The target is a DNA-packaging protein from Enterococcus, or possibly one domain of it. The site is a largely helical surface that mixes hydrophobic and acidic side chains, flanked by the protein's N-terminus and a loop.

Target sequence: MLNRLEMIKQSLRIPYTDDDGLLVALDAASMEYVGNAVNSEAIGYQEDDLFVNATLLLTQYWYLNRGEAIADHIPVYVTSMIQQLRGKYA

The binder is a nanobody, with three variable loops (CDR1 to CDR3) on a supporting framework.

Starting design: QVQLQESGGGLVQAGGSLRLSCTTSGFTFPIVWGSWFRQAPGEEREFVGRINGIDGSTRYADSVKGRFTISRDNAKNTFYLQMNSLKTEDTAVYYCAALDAQYGREYWGQGTQVTVSS

Structure prediction before any mutation:
Amino acid sequence: MLNRLEMIKQSLRIPYTDDDGLLVALDAASMEYVGNAVNSEAIGYQEDDLFVNATLLLTQYWYLNRGEAIADHIPVYVTSMIQQLRGKYA
Amino acid sequence: QVQLQESGGGLVQAGGSLRLSCTTSGFTFPIVWGSWFRQAPGEEREFVGRINGIDGSTRYADSVKGRFTISRDNAKNTFYLQMNSLKTEDTAVYYCAALDAQYGREYWGQGTQVTVSS
């Protein structure tokens, strides 16, 4: 069982709670983004380790770049994970 | 602890309307999305639609676009499926599901039967 907020804060070395709401919101957005990109109509992809990792990494990326436009600019390693998921759940 | 409970299913004539409810409890973090699926006998579970738990945006399967609408009432911890212009092919057990933001886990209700007679 993965507690996503705790994992994100540990990865980013955030020792305070001031940004917890922002992190949860960004993480929800990352799960929606990747879910829509993969296949929102499929069942079970949400618990795939590749989905979990892609979304956690995307959340970290968006948090670190939160002052920039991020509409269609995400890391290649996230895009690669999305493509693998698309092949698996297409 | 986390529970989803569907209600509002029943028998309805073709062309009629029905509203399903999914009441959620036990979530400590926001729900990322709430979704509806359906399953007819002998068929695989089919996506119907979902609502984004943060911004309220919706998306639907092509087979129900323009006839079904998903909405939510956060004060009641409930999201809805309004089904209009029902067809006999909409007959199925309808399930609600919610993706939890704390663990990234999807939780499911027990299902409610919708029967559309001609």

Residues are numbered sequentially along each chain, without an antibody numbering scheme. Every structure and outcome here is a computed estimate, and none has been measured. Each change is made to the binder, starting from the best design so far, and is judged against that design.

## Design 1: Glu106 to Gln

Would Glu106 to Gln be a step backward for this binder? Yes, predicted binding worsens. Both versions of this CDR3 residue hydrogen-bond to the target's Gln106-facing residue, Gln46, so the contacts don't explain the drop. The main chemical difference is the loss of a negative charge.

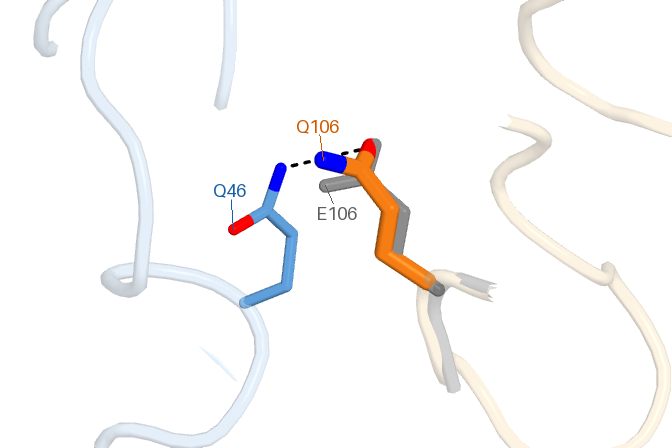
Glu106 to Gln beside target Gln46, with the old side chain in gray, the new one in orange and the target in blue. Dashes in these pictures mark polar contacts in a single prediction; the text follows the consensus of the predictions, so the two can differ.

## Design 2: Trp33 to Phe

Does the Trp33 to Phe variant still hold onto the target as well as before? No, it is predicted to hold on less well. From CDR1, tryptophan lies against target Glu32, Gly35 and Gln46, while the smaller phenylalanine reaches only Gly35. Binder Leu99 also loses touch with target Met31. A single ring probably covers too little of this surface.

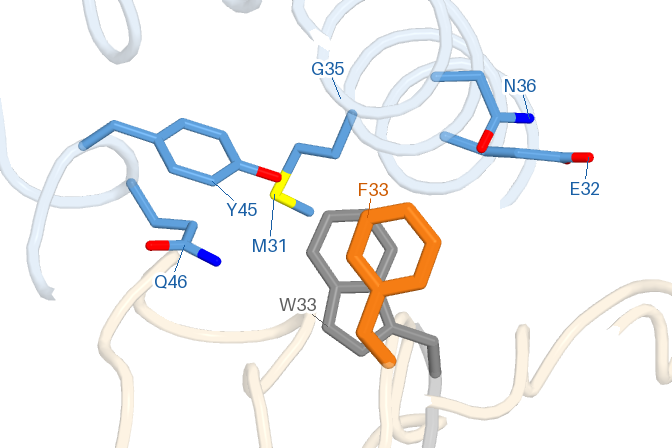
Trp33 to Phe, with target residues including Glu32, Gly35 and Gln46.

## Design 3: Tyr103 to His

Should you prioritize Tyr103 to His when choosing which binders to make? No, predicted binding falls sharply. This CDR3 tyrosine rests against the target's Met1, Leu2 and Asn3. With histidine, the binder cannot be placed reliably, so there are no new contacts to inspect. The smaller, more polar ring may support the target's N-terminus poorly.

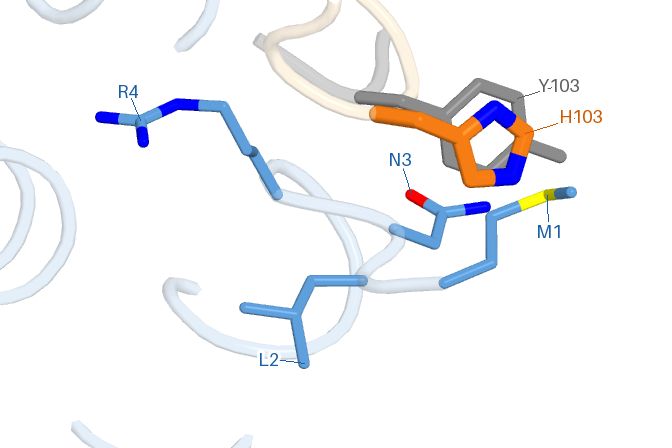
Tyr103 to His, laid onto the earlier design's pose beside target Met1 through Arg4.

## Design 4: Val32 to Ile

How does Val32 to Ile affect the bound state? The modelled complex is greatly destabilised. Valine sits in CDR1 against the target's helical Ala28 and Met31. Isoleucine adds just one carbon, yet the binder's position becomes uncertain, which suggests there is little spare room here.

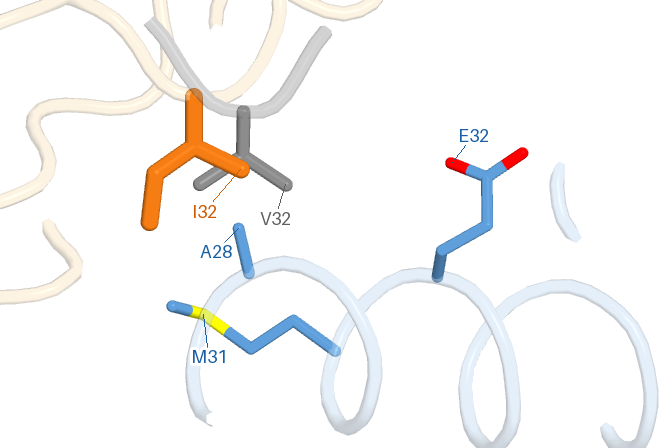
Val32 to Ile near target Ala28, Met31 and Glu32.

## Design 5: Gln102 to Asp

Say we change Gln102 to Asp: gain, loss or no real change in binding? A large predicted loss. This CDR3 glutamine leans on target Asn3, and its backbone hydrogen-bonds to the backbone of target Arg4. Aspartate gives no dependable model of the complex. It is both shorter and charged, and either difference could matter.

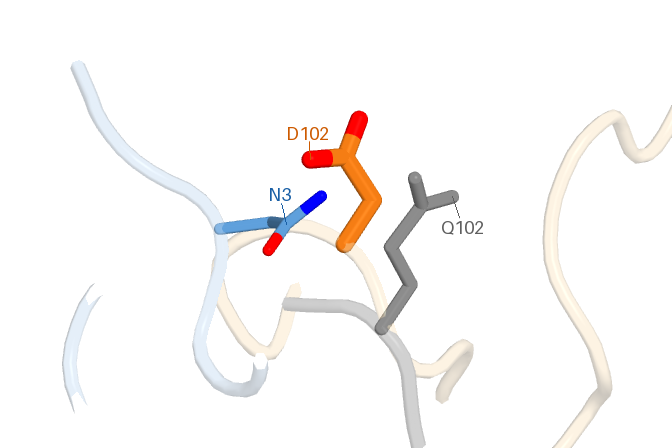
Gln102 to Asp beside target Asn3.

## Design 6: Glu106 to Gly

Would Glu106 to Gly set the binder back? Yes, expected binding gets far worse. Glycine removes the side chain from a residue that hydrogen-bonds to target Gln46, and no clear binding arrangement emerges. It also allows more backbone movement, which may loosen CDR3.

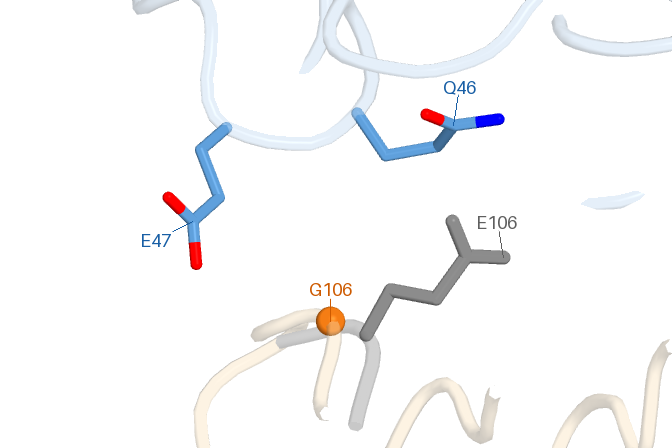
Glu106 to Gly with target Gln46 and Glu47.

## Design 7: Val32 to Trp

With Val32 to Trp, does the binder keep its grip? No, its predicted hold is far weaker. Valine's fit against target Ala28 and Met31 gives way to a complex too uncertain to interpret. Both larger replacements fare badly, which strengthens the inference that this space is tight.

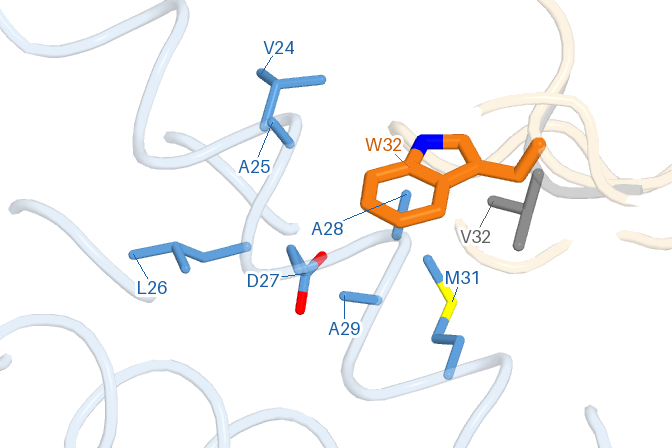
Val32 to Trp, laid onto the earlier design's pose near target Val24 through Ala29 and Met31.

## Design 8: Gln102 to Asn

Does Gln102 to Asn deserve priority? No, computed binding drops steeply. The contact with target Asn3 and the backbone bond to target Arg4 can no longer be established with confidence. Asparagine keeps glutamine's neutral amide but shares aspartate's shortness, so length or backbone preference is a likelier explanation than charge alone.

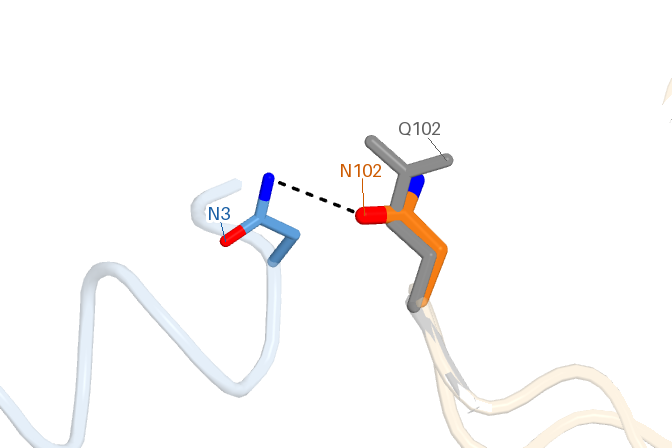
Gln102 to Asn beside target Asn3.

## Design 9: Leu99 to Asp

What does Leu99 to Asp do to the bound state? It is predicted to destabilise it severely. This CDR3 leucine nestles against target Met31 and Gln46, whereas the aspartate variant has no trustworthy placement. Shielding a charge from water is costly, and that probably makes aspartate a poor substitute here.

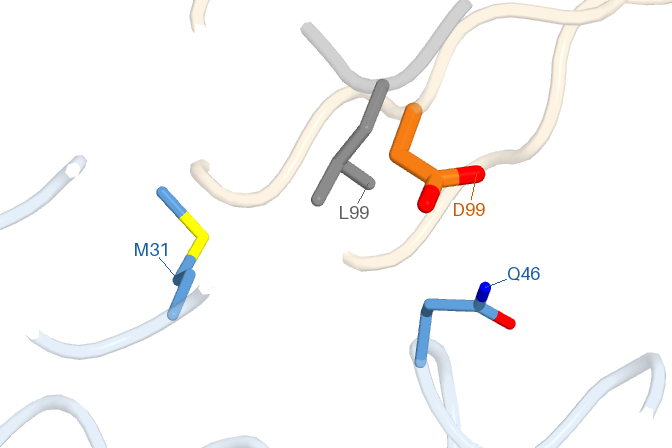
Leu99 to Asp, overlaid on the earlier design's pose with target Met31 and Gln46.

## Design 10: Tyr103 to Leu

Suppose we change Tyr103 to Leu: does binding rise, fall or stay level? In the prediction, it falls a long way. Tyrosine's contacts with target Met1, Leu2 and Asn3 give way to an unresolved binding position. Neither leucine nor histidine stands in for it, which points to a need for its broad ring, its hydroxyl or both.

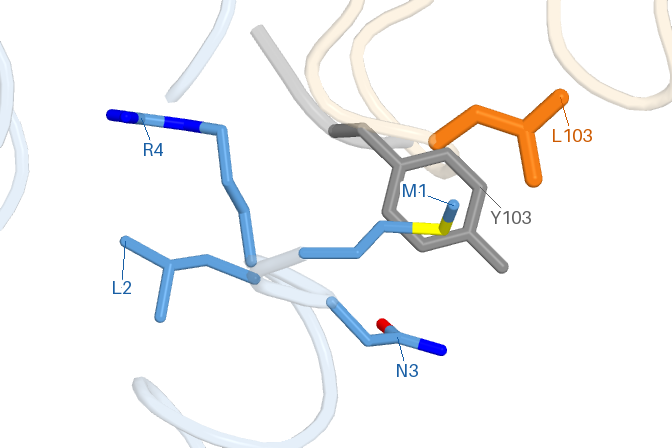
Tyr103 to Leu, overlaid on the earlier design's pose with target Met1 through Arg4.

## Design 11: Ile54 to Phe

Would Ile54 to Phe be a step backward? No, it is a large step forward in predicted binding. In CDR2, isoleucine meets only target Ala28, while phenylalanine reaches target Ala25 as well. Alanine's tiny side chain leaves an open, nonpolar patch on a helix, and a flat ring plausibly covers it better. Phe54 is carried forward in the best design so far.

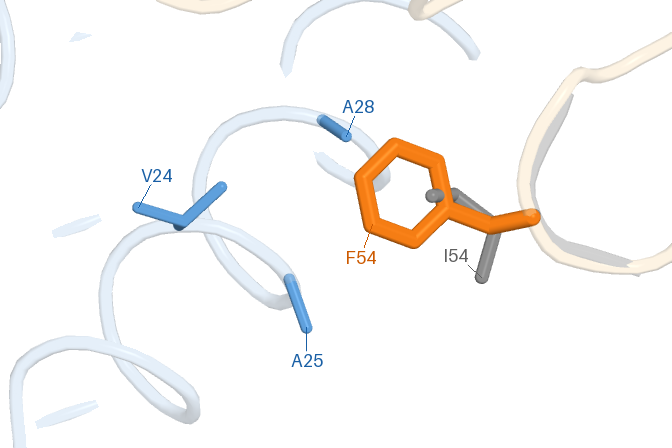
Ile54 to Phe with target Val24, Ala25 and Ala28.

## Design 12: Ala101 to Tyr

Does the Ala101 to Tyr variant hold on as well as before? Yes, and it is predicted to hold on better. This CDR3 alanine only grazes target Arg4, Val24, Asp27 and Met31. Tyrosine settles against them and hydrogen-bonds to Asp27, apparently filling a space that suits a ring with a polar tip.

Elsewhere, binder Trp33 gains a hydrogen bond to target Glu32, and binder Arg50 gains one to the backbone of target Ser40. Some contacts disappear, including binder Phe29 with target Leu5 and binder Val32 with target Ala28. Tyr101 joins Phe54 in the best design so far.

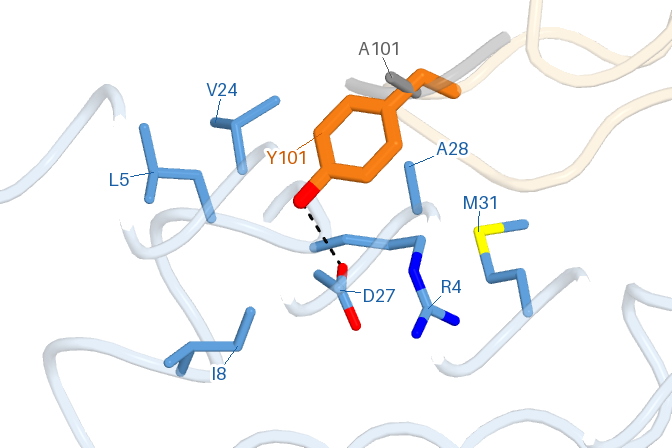
Ala101 to Tyr among target residues including Arg4, Val24, Asp27 and Met31.

## Design 13: Phe54 to Ile

With Tyr101 in place, should you prioritize Phe54 to Ile? No, expected binding falls sharply. Phenylalanine now spans target Val24 and Ala28, and isoleucine keeps only Ala28. Other contacts shift too, but the result suggests that Tyr101 cannot make up for losing the ring at position 54.

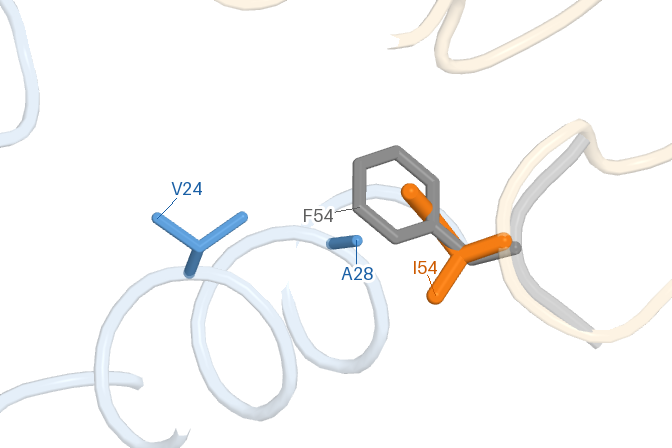
Phe54 to Ile beside target Val24 and Ala28.

## Design 14: Glu106 to Gln

How does Glu106 to Gln affect the bound state now that Phe54 and Tyr101 are present? Its predicted stability is about the same, and Glu106 stays. Here glutamate touches target Ile43 and Gly44, while glutamine makes a backbone hydrogen bond with target Glu47. Binder Arg105 loses its salt bridge to that same Glu47, so gains and losses may cancel. Compared with design 1, this shows how a change's effect can depend on the rest of the binder.

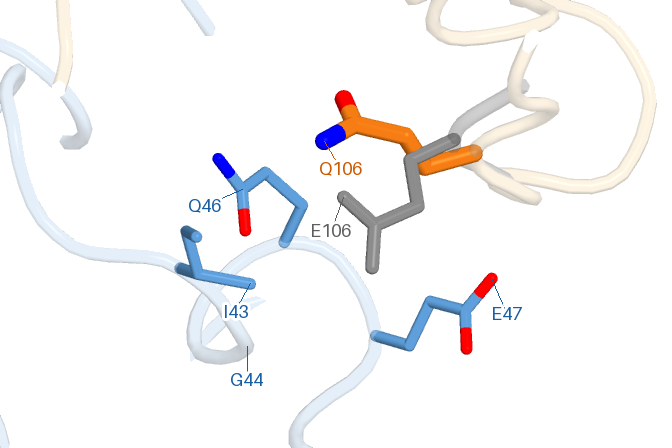
Glu106 to Gln with target Ile43, Gly44, Gln46 and Glu47.

## Design 15: Phe29 to Met

Say we change Phe29 to Met: gain, loss or no real change? No real change in predicted binding, so Phe29 stays. Both side chains reach from CDR1 to target Val24, with some reshuffling of contacts elsewhere. Hydrophobic contact seems to be enough here, with or without a ring.

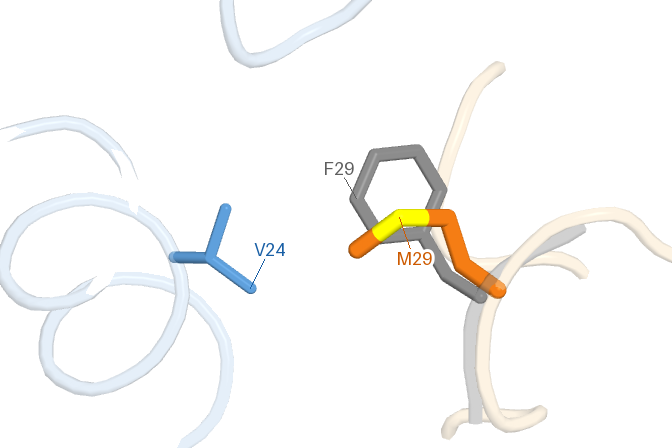
Phe29 to Met beside target Val24.

## Design 16: Phe54 to Val

Would Phe54 to Val be a step backward? Yes, a large one for modelled binding. Where phenylalanine covers target Val24 and Ala28, valine only brushes Ala28. The hydrogen bonds from binder Trp33 to target Glu32 and from binder Arg50 to the target's Ser40 backbone also go. Like isoleucine, valine is hydrophobic but appears to lack the reach.

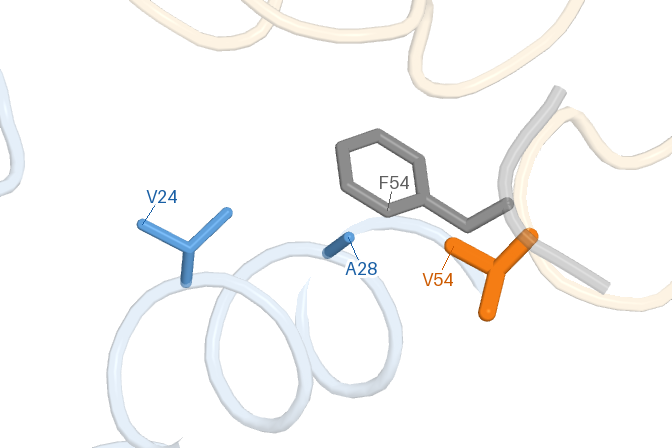
Phe54 to Val beside target Val24 and Ala28.

## Design 17: Tyr101 to Gln

After Tyr101 to Gln, does the binder hold on just as well? No, its computed hold is far weaker. Glutamine keeps the hydrogen bond to target Asp27, still meets target Val24 and Met31, and adds Ala28, but it loses Arg4. Binder Phe54 also slips off target Val24, and binder Trp33 loses its bond to target Glu32. Tyrosine's value therefore seems to involve its ring, beyond the hydrogen bond alone.

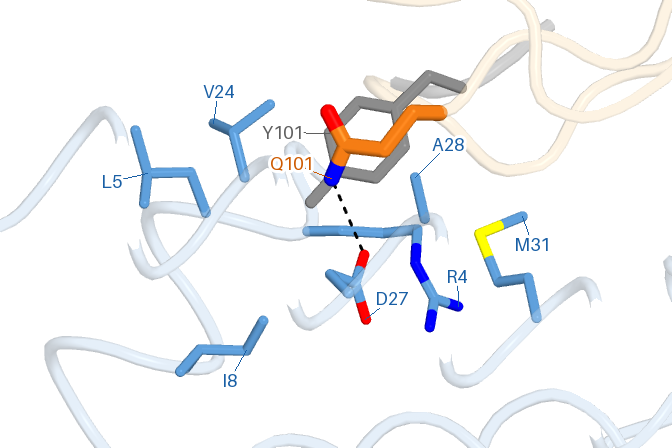
Tyr101 to Gln among target residues including Arg4, Val24, Asp27, Ala28 and Met31.

## Design 18: Asp100 to Tyr

Is Asp100 to Tyr a change to prioritize? No, predicted binding drops steeply. This CDR3 aspartate makes only glancing contact with target Met31, yet with tyrosine the complex cannot be modelled reliably. The contacts don't explain this, though aspartate may help shape the loop.

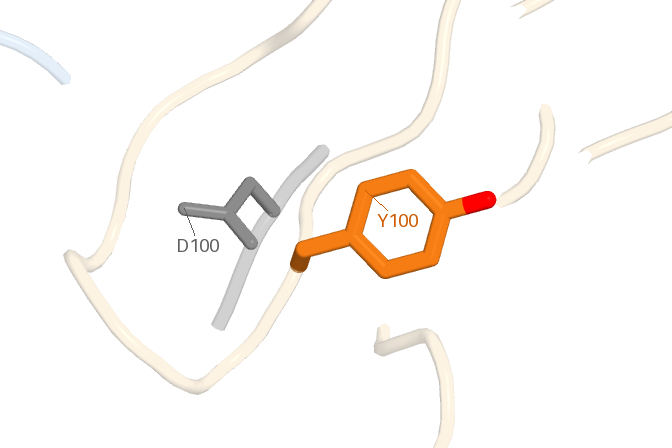
Asp100 to Tyr, with no target residue close enough to be drawn.

## What this target wants from a binder

The best design overall is design 12, which combines Ile54 to Phe with Ala101 to Tyr. It is predicted to bind far better than the starting design, and its interface is modelled with confidence.

Final design: QVQLQESGGGLVQAGGSLRLSCTTSGFTFPIVWGSWFRQAPGEEREFVGRINGFDGSTRYADSVKGRFTISRDNAKNTFYLQMNSLKTEDTAVYYCAALDYQYGREYWGQGTQVTVSS

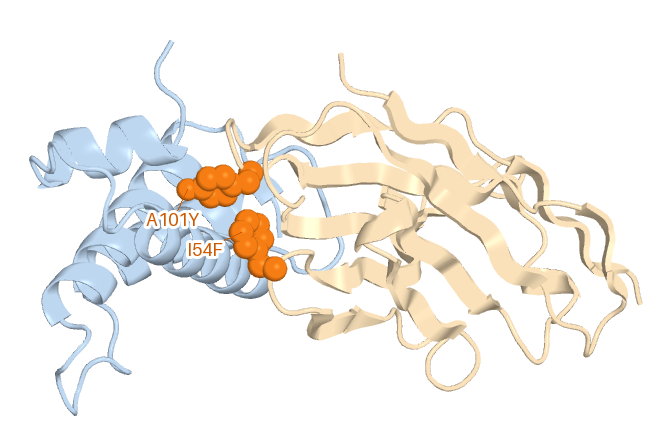
The whole final complex, with the target in pale blue, the binder in pale orange and the side chains of binder Phe54 and Tyr101 as orange spheres.

The predictions favor aromatic rings against the target's helical surface. Binder Phe54 covers target Val24 and Ala28, and binder Tyr101 fits among target Arg4, Val24 and Met31 while bonding to Asp27. Binder Trp33 lies over target Gly35 and bonds to Glu32. Nearby, binder position 32 does best with the small valine, while position 29 accepts either phenylalanine or methionine.

At the target's N-terminus, the predictions favor keeping binder Gln102 and Tyr103. Toward the target's loop, binder Leu99, Phe37 and Trp108 give target Ile43 hydrophobic company. Salt bridges link binder Arg50 to target Glu32 and binder Arg105 to target Glu47, though these arginines and the framework residues are untested.

The changes the predictions discourage in the binder are extra bulk at 32, smaller side chains at 33, 54, 101 or 103, shorter ones at 102, aspartate at 99 and glycine at 106. Glutamate is the safest tested choice at 106, and Asp100 is worth keeping even though it hardly meets the target.